Designing an antibody against a HalOD1 protein

The target is a HalOD1 output domain-containing protein from Haloarcula: MTTSSGGSEGFRVGAGESPGDAVLRCVAAEKGCEVLDLAPLQDTIDVHALDQLFEAPGVEALEFSYEGFDVSVEPDRIYLTEQQ

The starting antibody Fv, with its heavy chain (HC) and light chain (LC) each numbered sequentially: VH: EVKLHQSGAELVNPGASVKISCKAPGYTDNINWIEWVKQRPGHGLEWIGEINPVKGETNYNEKFKDKATFTADTSSNTAYMQLSSLTSDDSAVYYCAKDSTTYWGQGTTVTVSS VL: DIELTQSPSSMYASLGERVTITCKASQDIVNPINWFQQKPGKSPKTLIYHTGTLQDGVPSRFSGSGSGQDYSLIISSLEFEDMGIYYCLQGSNYPPTFGGGTKLELK

Modelled complex:
């Protein structure tokens, strides 16, 4: 089974995995590269702030553009949609 | 401690269907997805899929997409898995789980008579 | 699918012994292996998540480590209550997959 970009399945956030780390992992997997090959996520969004935001139970989603994707971060899922 | 409560053991005939429930009290936890896992004695564990009761979304392991159907009732905090067209290969203990398979229900044994 | 191969499939160990259980992935895993214990007739209990972080309430004699394809669960000094079956799990790549288990028995 392969994970599709922008599909309804999305990517799982692992137990105890920070949202920032999950974004990096998912984008690297979708592009077929290593995390070190990606632009620093910090240049796009404050990674500490992203991680802190999702510690609260009321956050539904946060969306931003990164590495050619529209990224949607939810408490336990990440969705990637390729930008056109 | 998070507790998931599953329905009791089932003894069923080949070709029948069975529906297993998983009650997830305390939706005040940040729980969006309820997952299902199959364990056969001596055959290990297999992830069947998951349902988000609030969003109404499901994800199925391709291996189980024609075997399992997930539903949920948010008013009772209960998720369901229906298994169809039962064969002896479906005899197993079935678990519900949450938080990326971190918290587990007590299991429901399904026995398909031969 | 990512295959997880656990070693050994079963073992005997004495009280106080250091026990090491390994889990090898069929490809590099960027993110975490979870470890859980299952006792006969009981549901699984998560011990370690994110490769090396102990779940609350789990004794400090348990630890985990690893990267890439190679991961380990270590029990520094075996106690009687540690008997059971141990599984590794990768849950971040679809579908989540489990190791085949390691049965730990008292010598």
């Amino acid at each position: 089974m392969t994970t599709s970009s922008g599909g309804s399945e999305g990517f799982r956030v692992g137990a105890g995995e920070s949202p920032g780390d999950a974004v990096l992992r998912c984008v690297a997997a979708e592009k077929g590269c290593e995390v070190l090959d990606l632009a620093p996520l910090q240049d796009t969004i404050d990674v500490h702030a992203l991680d802190q935001l999702f510690e609260a139970p009321g956050v539904e989603a946060l969306e931003f553009s990164y590495e050619g994707f529209d990224v949607s971060v939810e408490p336990d899922r990440i969705y990637l949609t390729e930008q056109q | 401690e998070v507790k998931l409560h599953q329905s009791g053991a089932e003894l069923v005939n080949p070709g029948a269907s069975v529906k297993i429930s998983c009650k997830a009290p305390g939706y005040t936890d940040n729980i969006n997805w309820i997952e299902w896992v199959k364990q056969r004695p001596g055959h290990g564990l297999e992830w069947i899929g998951e349902i988000n009761p609030v969003k109404g979304e499901t994800n199925y392991n391709e291996k189980f997409k024609d075997k399992a159907t997930f539903t949920a009732d948010t008013s009772s905090n209960t998720a369901y898995m229906q298994l169809s067209s039962l064969t002896s290969d479906d005899s197993a203990v079935y678990y519900c789980a949450k938080d990326s398979t971190t918290y587990w229900g007590q299991g429901t044994t399904v026995t398909v008579s031969s | 699918d990512i295959e997880l191969t656990q070693s050994p499939s079963s073992m005997y160990a004495s009280l106080g012994e250091r026990v090491t259980i390994t889990c090898k992935a069929s490809q590099d895993i960027v993110n975490p292996i979870n470890w859980f214990q299952q006792k006969p007739g009981k549901s699984p209990k998560t011990l370690i998540y994110h490769t090396g972080t102990l779940q609350d309430g789990v004794p400090s004699r348990f630890s985990g480590s690893g990267s890439g394809q190679d991961y380990s669960l270590i029990i520094s000094s075996l106690e009687f209550e540690d008997m059971g079956i141990y599984y590794c799990l990768q849950g971040s790549n679809y579908p989540p997959t489990f190791g085949g288990g390691t049965k730990l028995e008292l010598k």

All structures and effects on binding here are a model's predictions, presumably reasonable but not measured.

Would HC W33G + HC N59Y make the binder better? Probably not; it looks worse than the start, which remains the incumbent, or best design so far. HC W33 originally rests against the target's D76 and R77, and HC N59 against its E9. The variant cannot be placed reliably. Trading a broad indole ring for glycine plausibly removes an important surface, though the tyrosine could also be responsible.

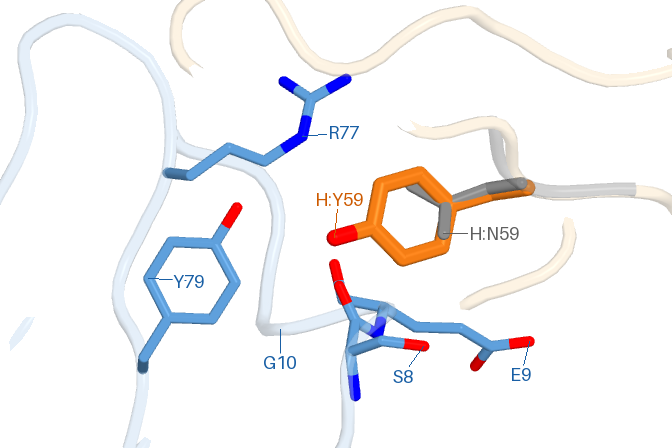
HC N59Y laid onto the earlier pose near the target's E9, R77 and Y79, with the old side chain gray, the new one orange and target residues blue. Here and below, any dashes link polar atoms that lie close in one sampled model; the description keeps to bonds found in a majority of the models.

Does LC N31G weaken or strengthen binding to the target? Neither; predicted binding is steady, and the incumbent stays. The asparagine only grazes the target's E17 and R25, and glycine still grazes R25. LC V30 gains contact with target A29 while HC W33 loses target D76. This side chain seems to contribute little.

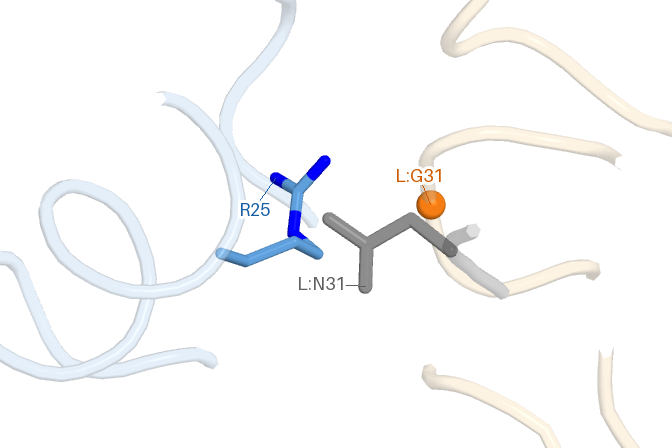
LC N31G near target R25, with the old binder laid onto the new pose.

What is the predicted effect of HC W33L + LC Y94V on complex formation? It is disfavoured, and the pair is dropped. In the incumbent, HC W33 covers target D76 and R77, while LC Y94 lies against target R12 and hydrogen-bonds to R77. With smaller aliphatic residues at both positions, the model finds no dependable binding arrangement. Aromatic rings suit the flat, charged ends of arginines, so either loss could matter.

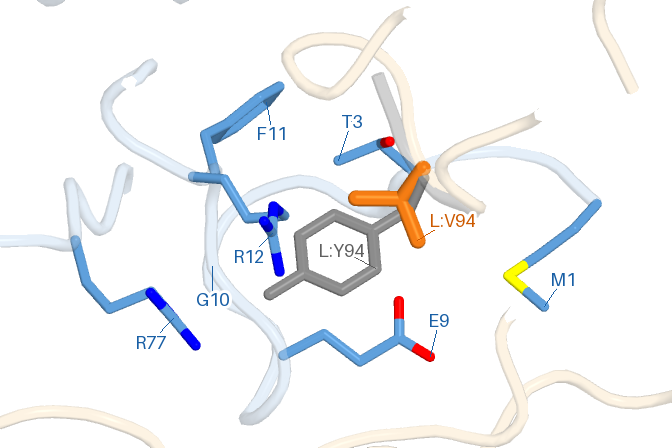
LC Y94V laid onto the earlier pose, near target F11, R12 and R77.

Would LC S92M improve the binder? Probably not; it looks unchanged and is not kept. Serine skims the target's R12 and R25, whereas the longer methionine settles against F11 and R25. LC Y94 also picks up target E9, but HC W33 loses target D76. The gains and the loss may simply cancel.

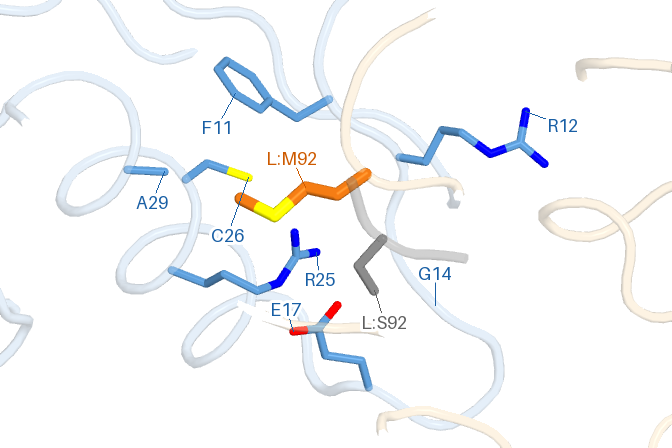
LC S92M with target F11, R12 and R25.

Does LC V30N weaken or strengthen binding? Neither, by prediction, so valine stays. It leans on R25 in a target helix, while asparagine makes only glancing contact with R25 and E34. That valine contact appears easy to give up.

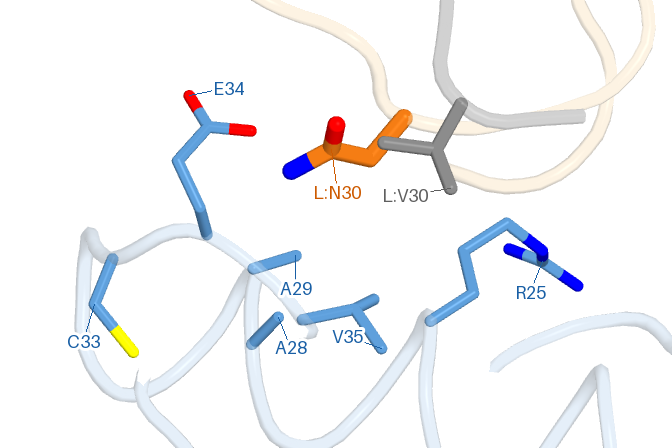
LC V30N beside target R25, A29 and E34.

How is HC I31R predicted to affect complex formation? It is favoured, and this design becomes the incumbent. Isoleucine has no lasting contact with the target, but arginine lies along target P75 and hydrogen-bonds to its backbone. A long hydrogen-bond donor suits a loop with available carbonyls and the acidic D76 next door. The pose also shifts and LC Y94 gains target E9, so the benefit may extend beyond the new bond.

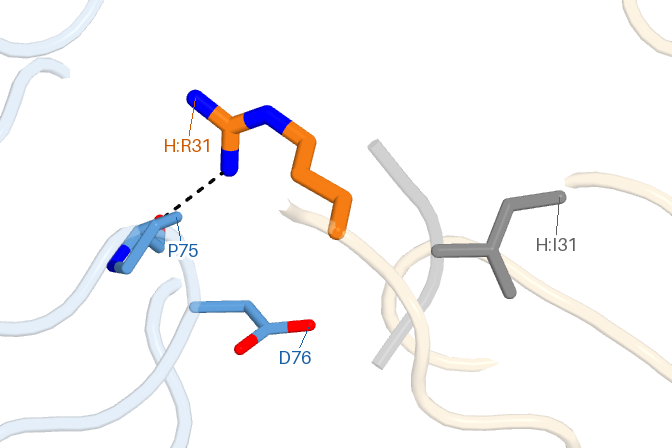
HC I31R with target P75 and D76.

Would HC N32D make the binder better? Probably not; it looks far worse and is discarded. The asparagine sits just within reach of target D76, and with aspartate there the model cannot settle on a pose. The two side chains are nearly the same shape, so repulsion between negative charges is the likely explanation. Even a light contact can restrict what a position tolerates.

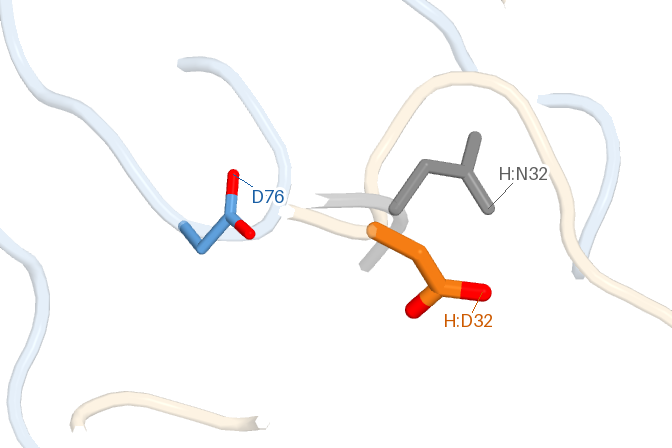
HC N32D laid onto the earlier pose, next to target D76.

Does LC V30R weaken or strengthen binding? Neither; it is computed to hold steady, and the incumbent stands. Arginine gives up valine's contact with target R25 and merely brushes A29, while HC N59 loses target E9. As with asparagine here, losing the valine costs little.

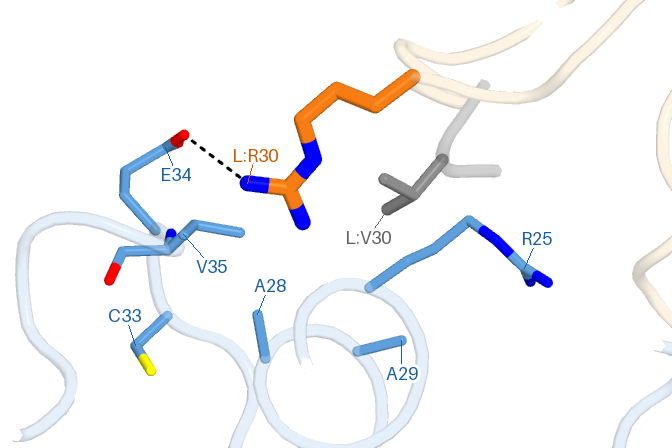
LC V30R near target R25, A29 and C33.

What do HC T101F + LC V30R do to predicted complex formation? They favour it, and both are carried forward. This time LC R30 trades valine's contact with target R25 for a hydrogen bond to the backbone of target C33. HC F101, like the threonine it replaces, only skims target R12. Elsewhere, HC E35 gains a salt bridge to target R77 and HC S100 meets target A15. Since LC V30R alone made no difference, the phenylalanine seems necessary, perhaps by adjusting the fit, but it may depend on its partner.

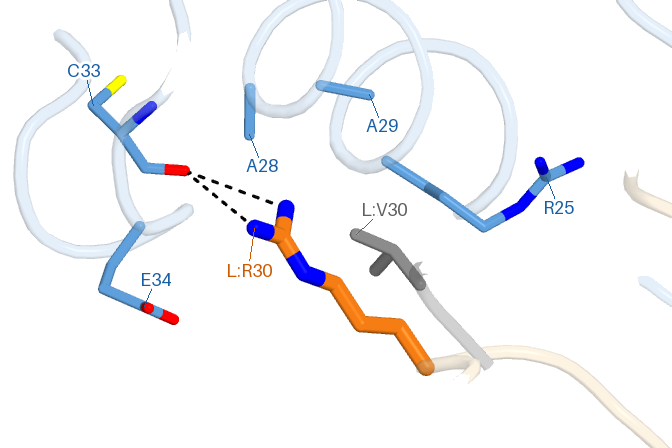
LC V30R with target R25, A29, C33 and E34.

Would LC P32L improve the binder? Probably, yes, and it joins the incumbent. Proline scarcely reaches the target's G14 and E17. Leucine fits against E17 and R25, although LC H50 loses its own contact with E17. Both of those charged target residues have hydrocarbon stems, and leucine plausibly fills the space beside them better than the compact proline ring.

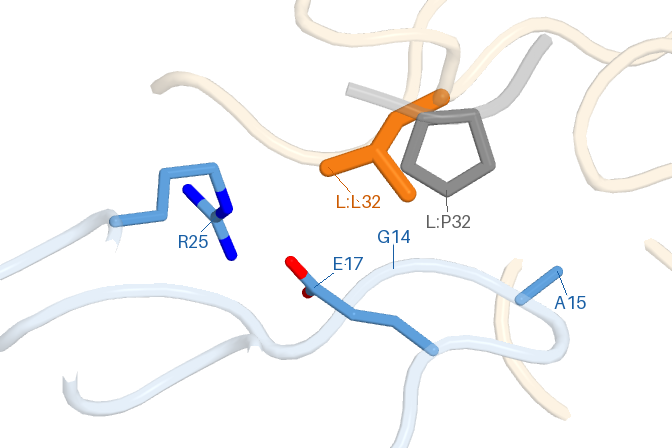
LC P32L among target G14, A15, E17 and R25.

Do HC R31N + LC G91S weaken or strengthen binding? Neither; the prediction is steady, and the pair is not adopted. HC N31 replaces arginine's backbone hydrogen bond and contact at target P75 with a hydrogen bond and contact at D76. LC S91 keeps the bond to target R12 that glycine makes through its backbone. HC position 31 may therefore accept different polar residues, provided they engage this loop.

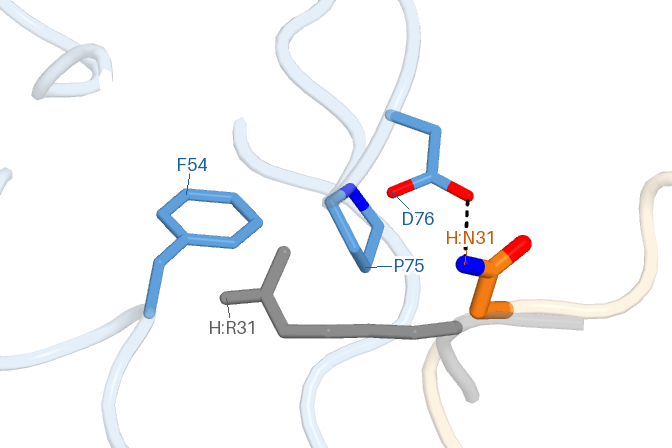
HC R31N with target F54, P75 and D76.

What outcome is predicted for complex formation with HC D99F + HC S100L? It is strongly disfavoured, so the incumbent remains. HC D99 has no consistent target contact, and phenylalanine only brushes target A15. Leucine at HC 100 lies against target G14, where serine meets A15. HC N30 gains a hydrogen bond to the backbone of target A56, and LC H50 regains target E17. These contacts do not explain so large a decline, though two bulky hydrophobic residues might distort this short HC loop.

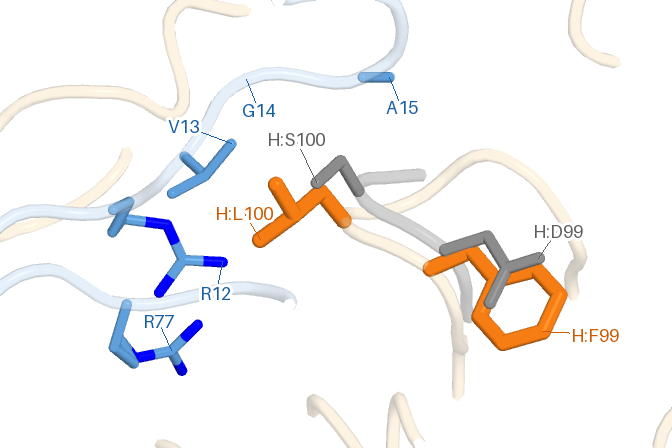
HC S100L + HC D99F beside the target's R12 to A15 stretch and R77.

Would HC E57F + LC Y49H make the binder better? Probably not; it looks much worse and is set aside. HC E57 just reaches target Y79, while phenylalanine rests on E9. At LC 49, tyrosine covers target A15 and G16, but histidine keeps only A15. The more telling losses are farther away: LC G91 loses its backbone hydrogen bond to target R12, LC P96 its contact with R12, and LC Y94 its hydrogen bond to target R77. Loosening the hold on these arginines probably explains the decline, whichever substitution causes it.

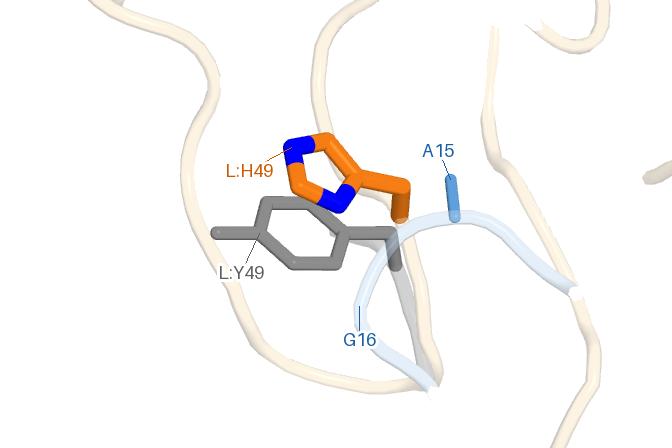
LC Y49H with target A15 and G16.

Do HC N32K + LC G52D weaken or strengthen binding? Neither; modelled binding is about level, and neither is kept. Lysine grazes target D76 much as asparagine does, and HC W33 makes contact with D76 again. LC 52 stays clear of the target with either residue. The tolerance for lysine supports the idea that aspartate's problem at HC 32 is its negative charge, although a positive charge brings no evident reward.

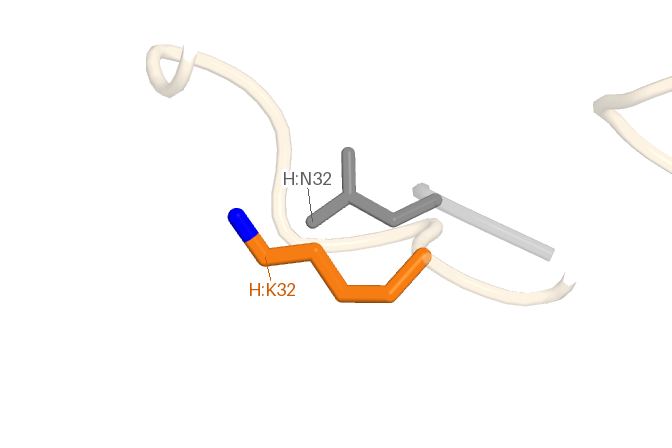
HC N32K, with no target residue close enough to be drawn.

How is LC Y94F predicted to affect complex formation? It is disfavoured, and tyrosine stays. The tyrosine rests against target F11 and R12 and hydrogen-bonds to R77, whereas phenylalanine lies against E9 in a shifted pose. HC R31 gains target P57 and hydrogen bonds to the target backbone at A56 and V59. Meanwhile HC N30 loses its bonds to the target backbone at P57 and V59, and HC S100 loses target A15. Only a hydroxyl has been removed, which suggests that its bond to R77 helps hold the whole arrangement.

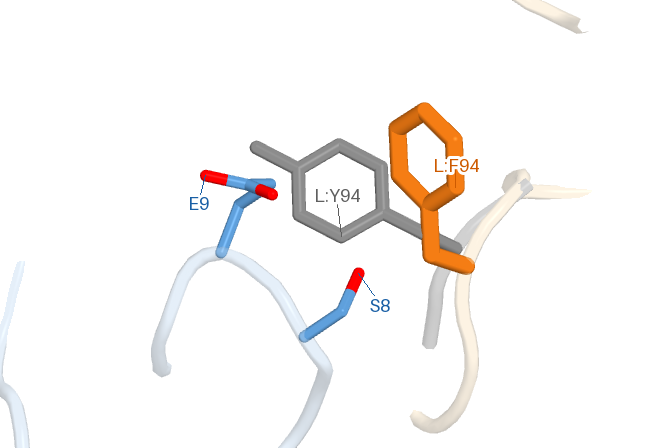
LC Y94F near target S8 and E9, with the old binder laid onto the new pose.

Would HC T102V + LC S92M improve the binder? Probably, yes, and the pair enters the incumbent. HC V102 lightly touches target A15, where threonine has no regular contact. LC M92 turns serine's faint contacts with target R12, G14 and R25 into firmer packing against R25, and HC W33 regains target D76. Both substitutions add nonpolar surface. LC S92M alone made no difference earlier, but the background has since changed, so the credit cannot be divided.

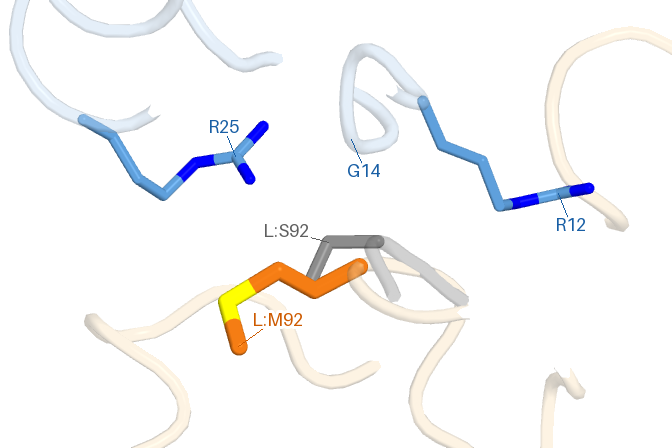
LC S92M with target R12, G14 and R25.

Do HC V54R + LC N93Y weaken or strengthen binding? They are predicted to strengthen it, and both are kept. HC R54 just reaches target P57, where valine has no steady contact. LC N93 only skims target R12, but tyrosine lies against S5 and F11, a natural partner for an aromatic ring. The first HC binding loop also rearranges. HC N30 and HC R31 gain hydrogen bonds to the target backbone at F54 and V13, respectively, and the backbone of HC W33 bonds to target D76. In exchange, HC D29 loses target P57, and HC N30 loses its bonds to target P57 and G58. Either substitution could be driving the gain.

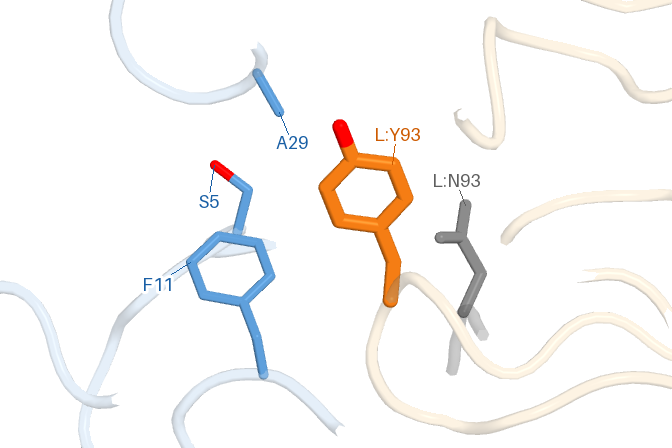
LC N93Y with target S5, F11 and A29.

What is the predicted effect of HC F101Y + LC P96F on complex formation? It is disfavoured, and the incumbent holds. HC F101 by now sits against target R12, a contact that tyrosine loses, while LC F96 touches R12 as proline does. HC W33 gains target R12 and HC S100 gains A15, but the newly acquired hydrogen bonds from HC N30, R31 and W33 disappear, and HC E57 comes close to the like-charged target E74. The space around R12 may not accommodate both larger side chains.

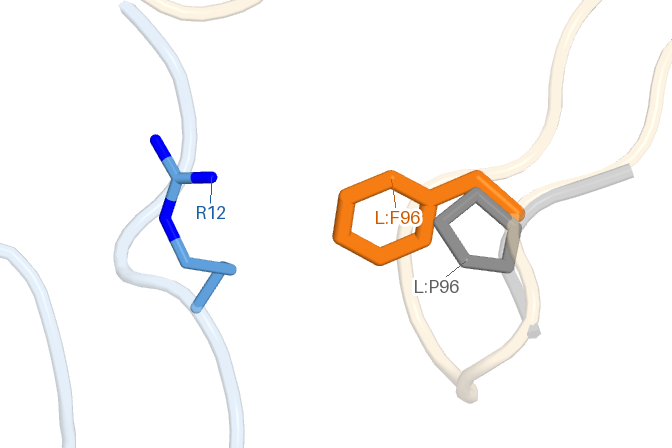
LC P96F next to target R12.

The best design overall carries HC I31R + V54R + T101F + T102V and LC V30R + P32L + S92M + N93Y. It is predicted to be far better than the start, with a confidently modelled interface.

Its sequence is: VH: EVKLHQSGAELVNPGASVKISCKAPGYTDNRNWIEWVKQRPGHGLEWIGEINPRKGETNYNEKFKDKATFTADTSSNTAYMQLSSLTSDDSAVYYCAKDSFVYWGQGTTVTVSS VL: DIELTQSPSSMYASLGERVTITCKASQDIRNLINWFQQKPGKSPKTLIYHTGTLQDGVPSRFSGSGSGQDYSLIISSLEFEDMGIYYCLQGMYYPPTFGGGTKLELK

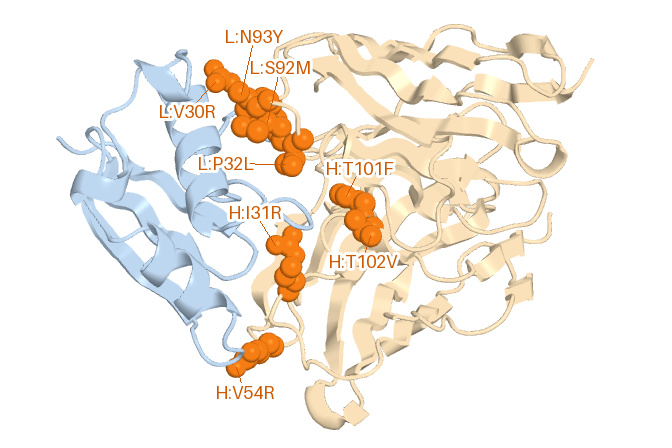
The whole final complex, with the target pale blue, the binder pale orange and the side chains that differ from the start as orange spheres.

The predictions favour a binder built around the target's R12, in a loop, and R77, in a strand. Acidic side chains at HC E35 and HC E50 form salt bridges to both. HC W33, HC F101, LC Y94 and LC P96 supply the surrounding rings, and the case for tyrosine at LC 94, with its hydrogen bond to R77, is especially direct.

Near the target's E74, P75 and D76, the models prefer positive or neutral polar residues: HC K55 pairs with E74, a hydrogen-bond donor suits HC 31, and HC 32 should stay free of negative charge. On the light-chain side, they favour larger nonpolar or aromatic surfaces against target R25 and F11, supplied by LC L32, M92 and Y93, with LC R30 reaching the backbone of target C33. Of these, only the leucine shows a predicted gain on its own.

The predictions argue against an acid at HC 32 and against removing the hydroxyl of LC Y94. With less certainty, because the substitutions came in pairs, they also discourage shrinking HC W33, adding bulk at HC 99 and 100, combining HC E57F + LC Y49H, and further crowding target R12. New contacts at the edge are not expected to compensate for a looser hold on the two central arginines.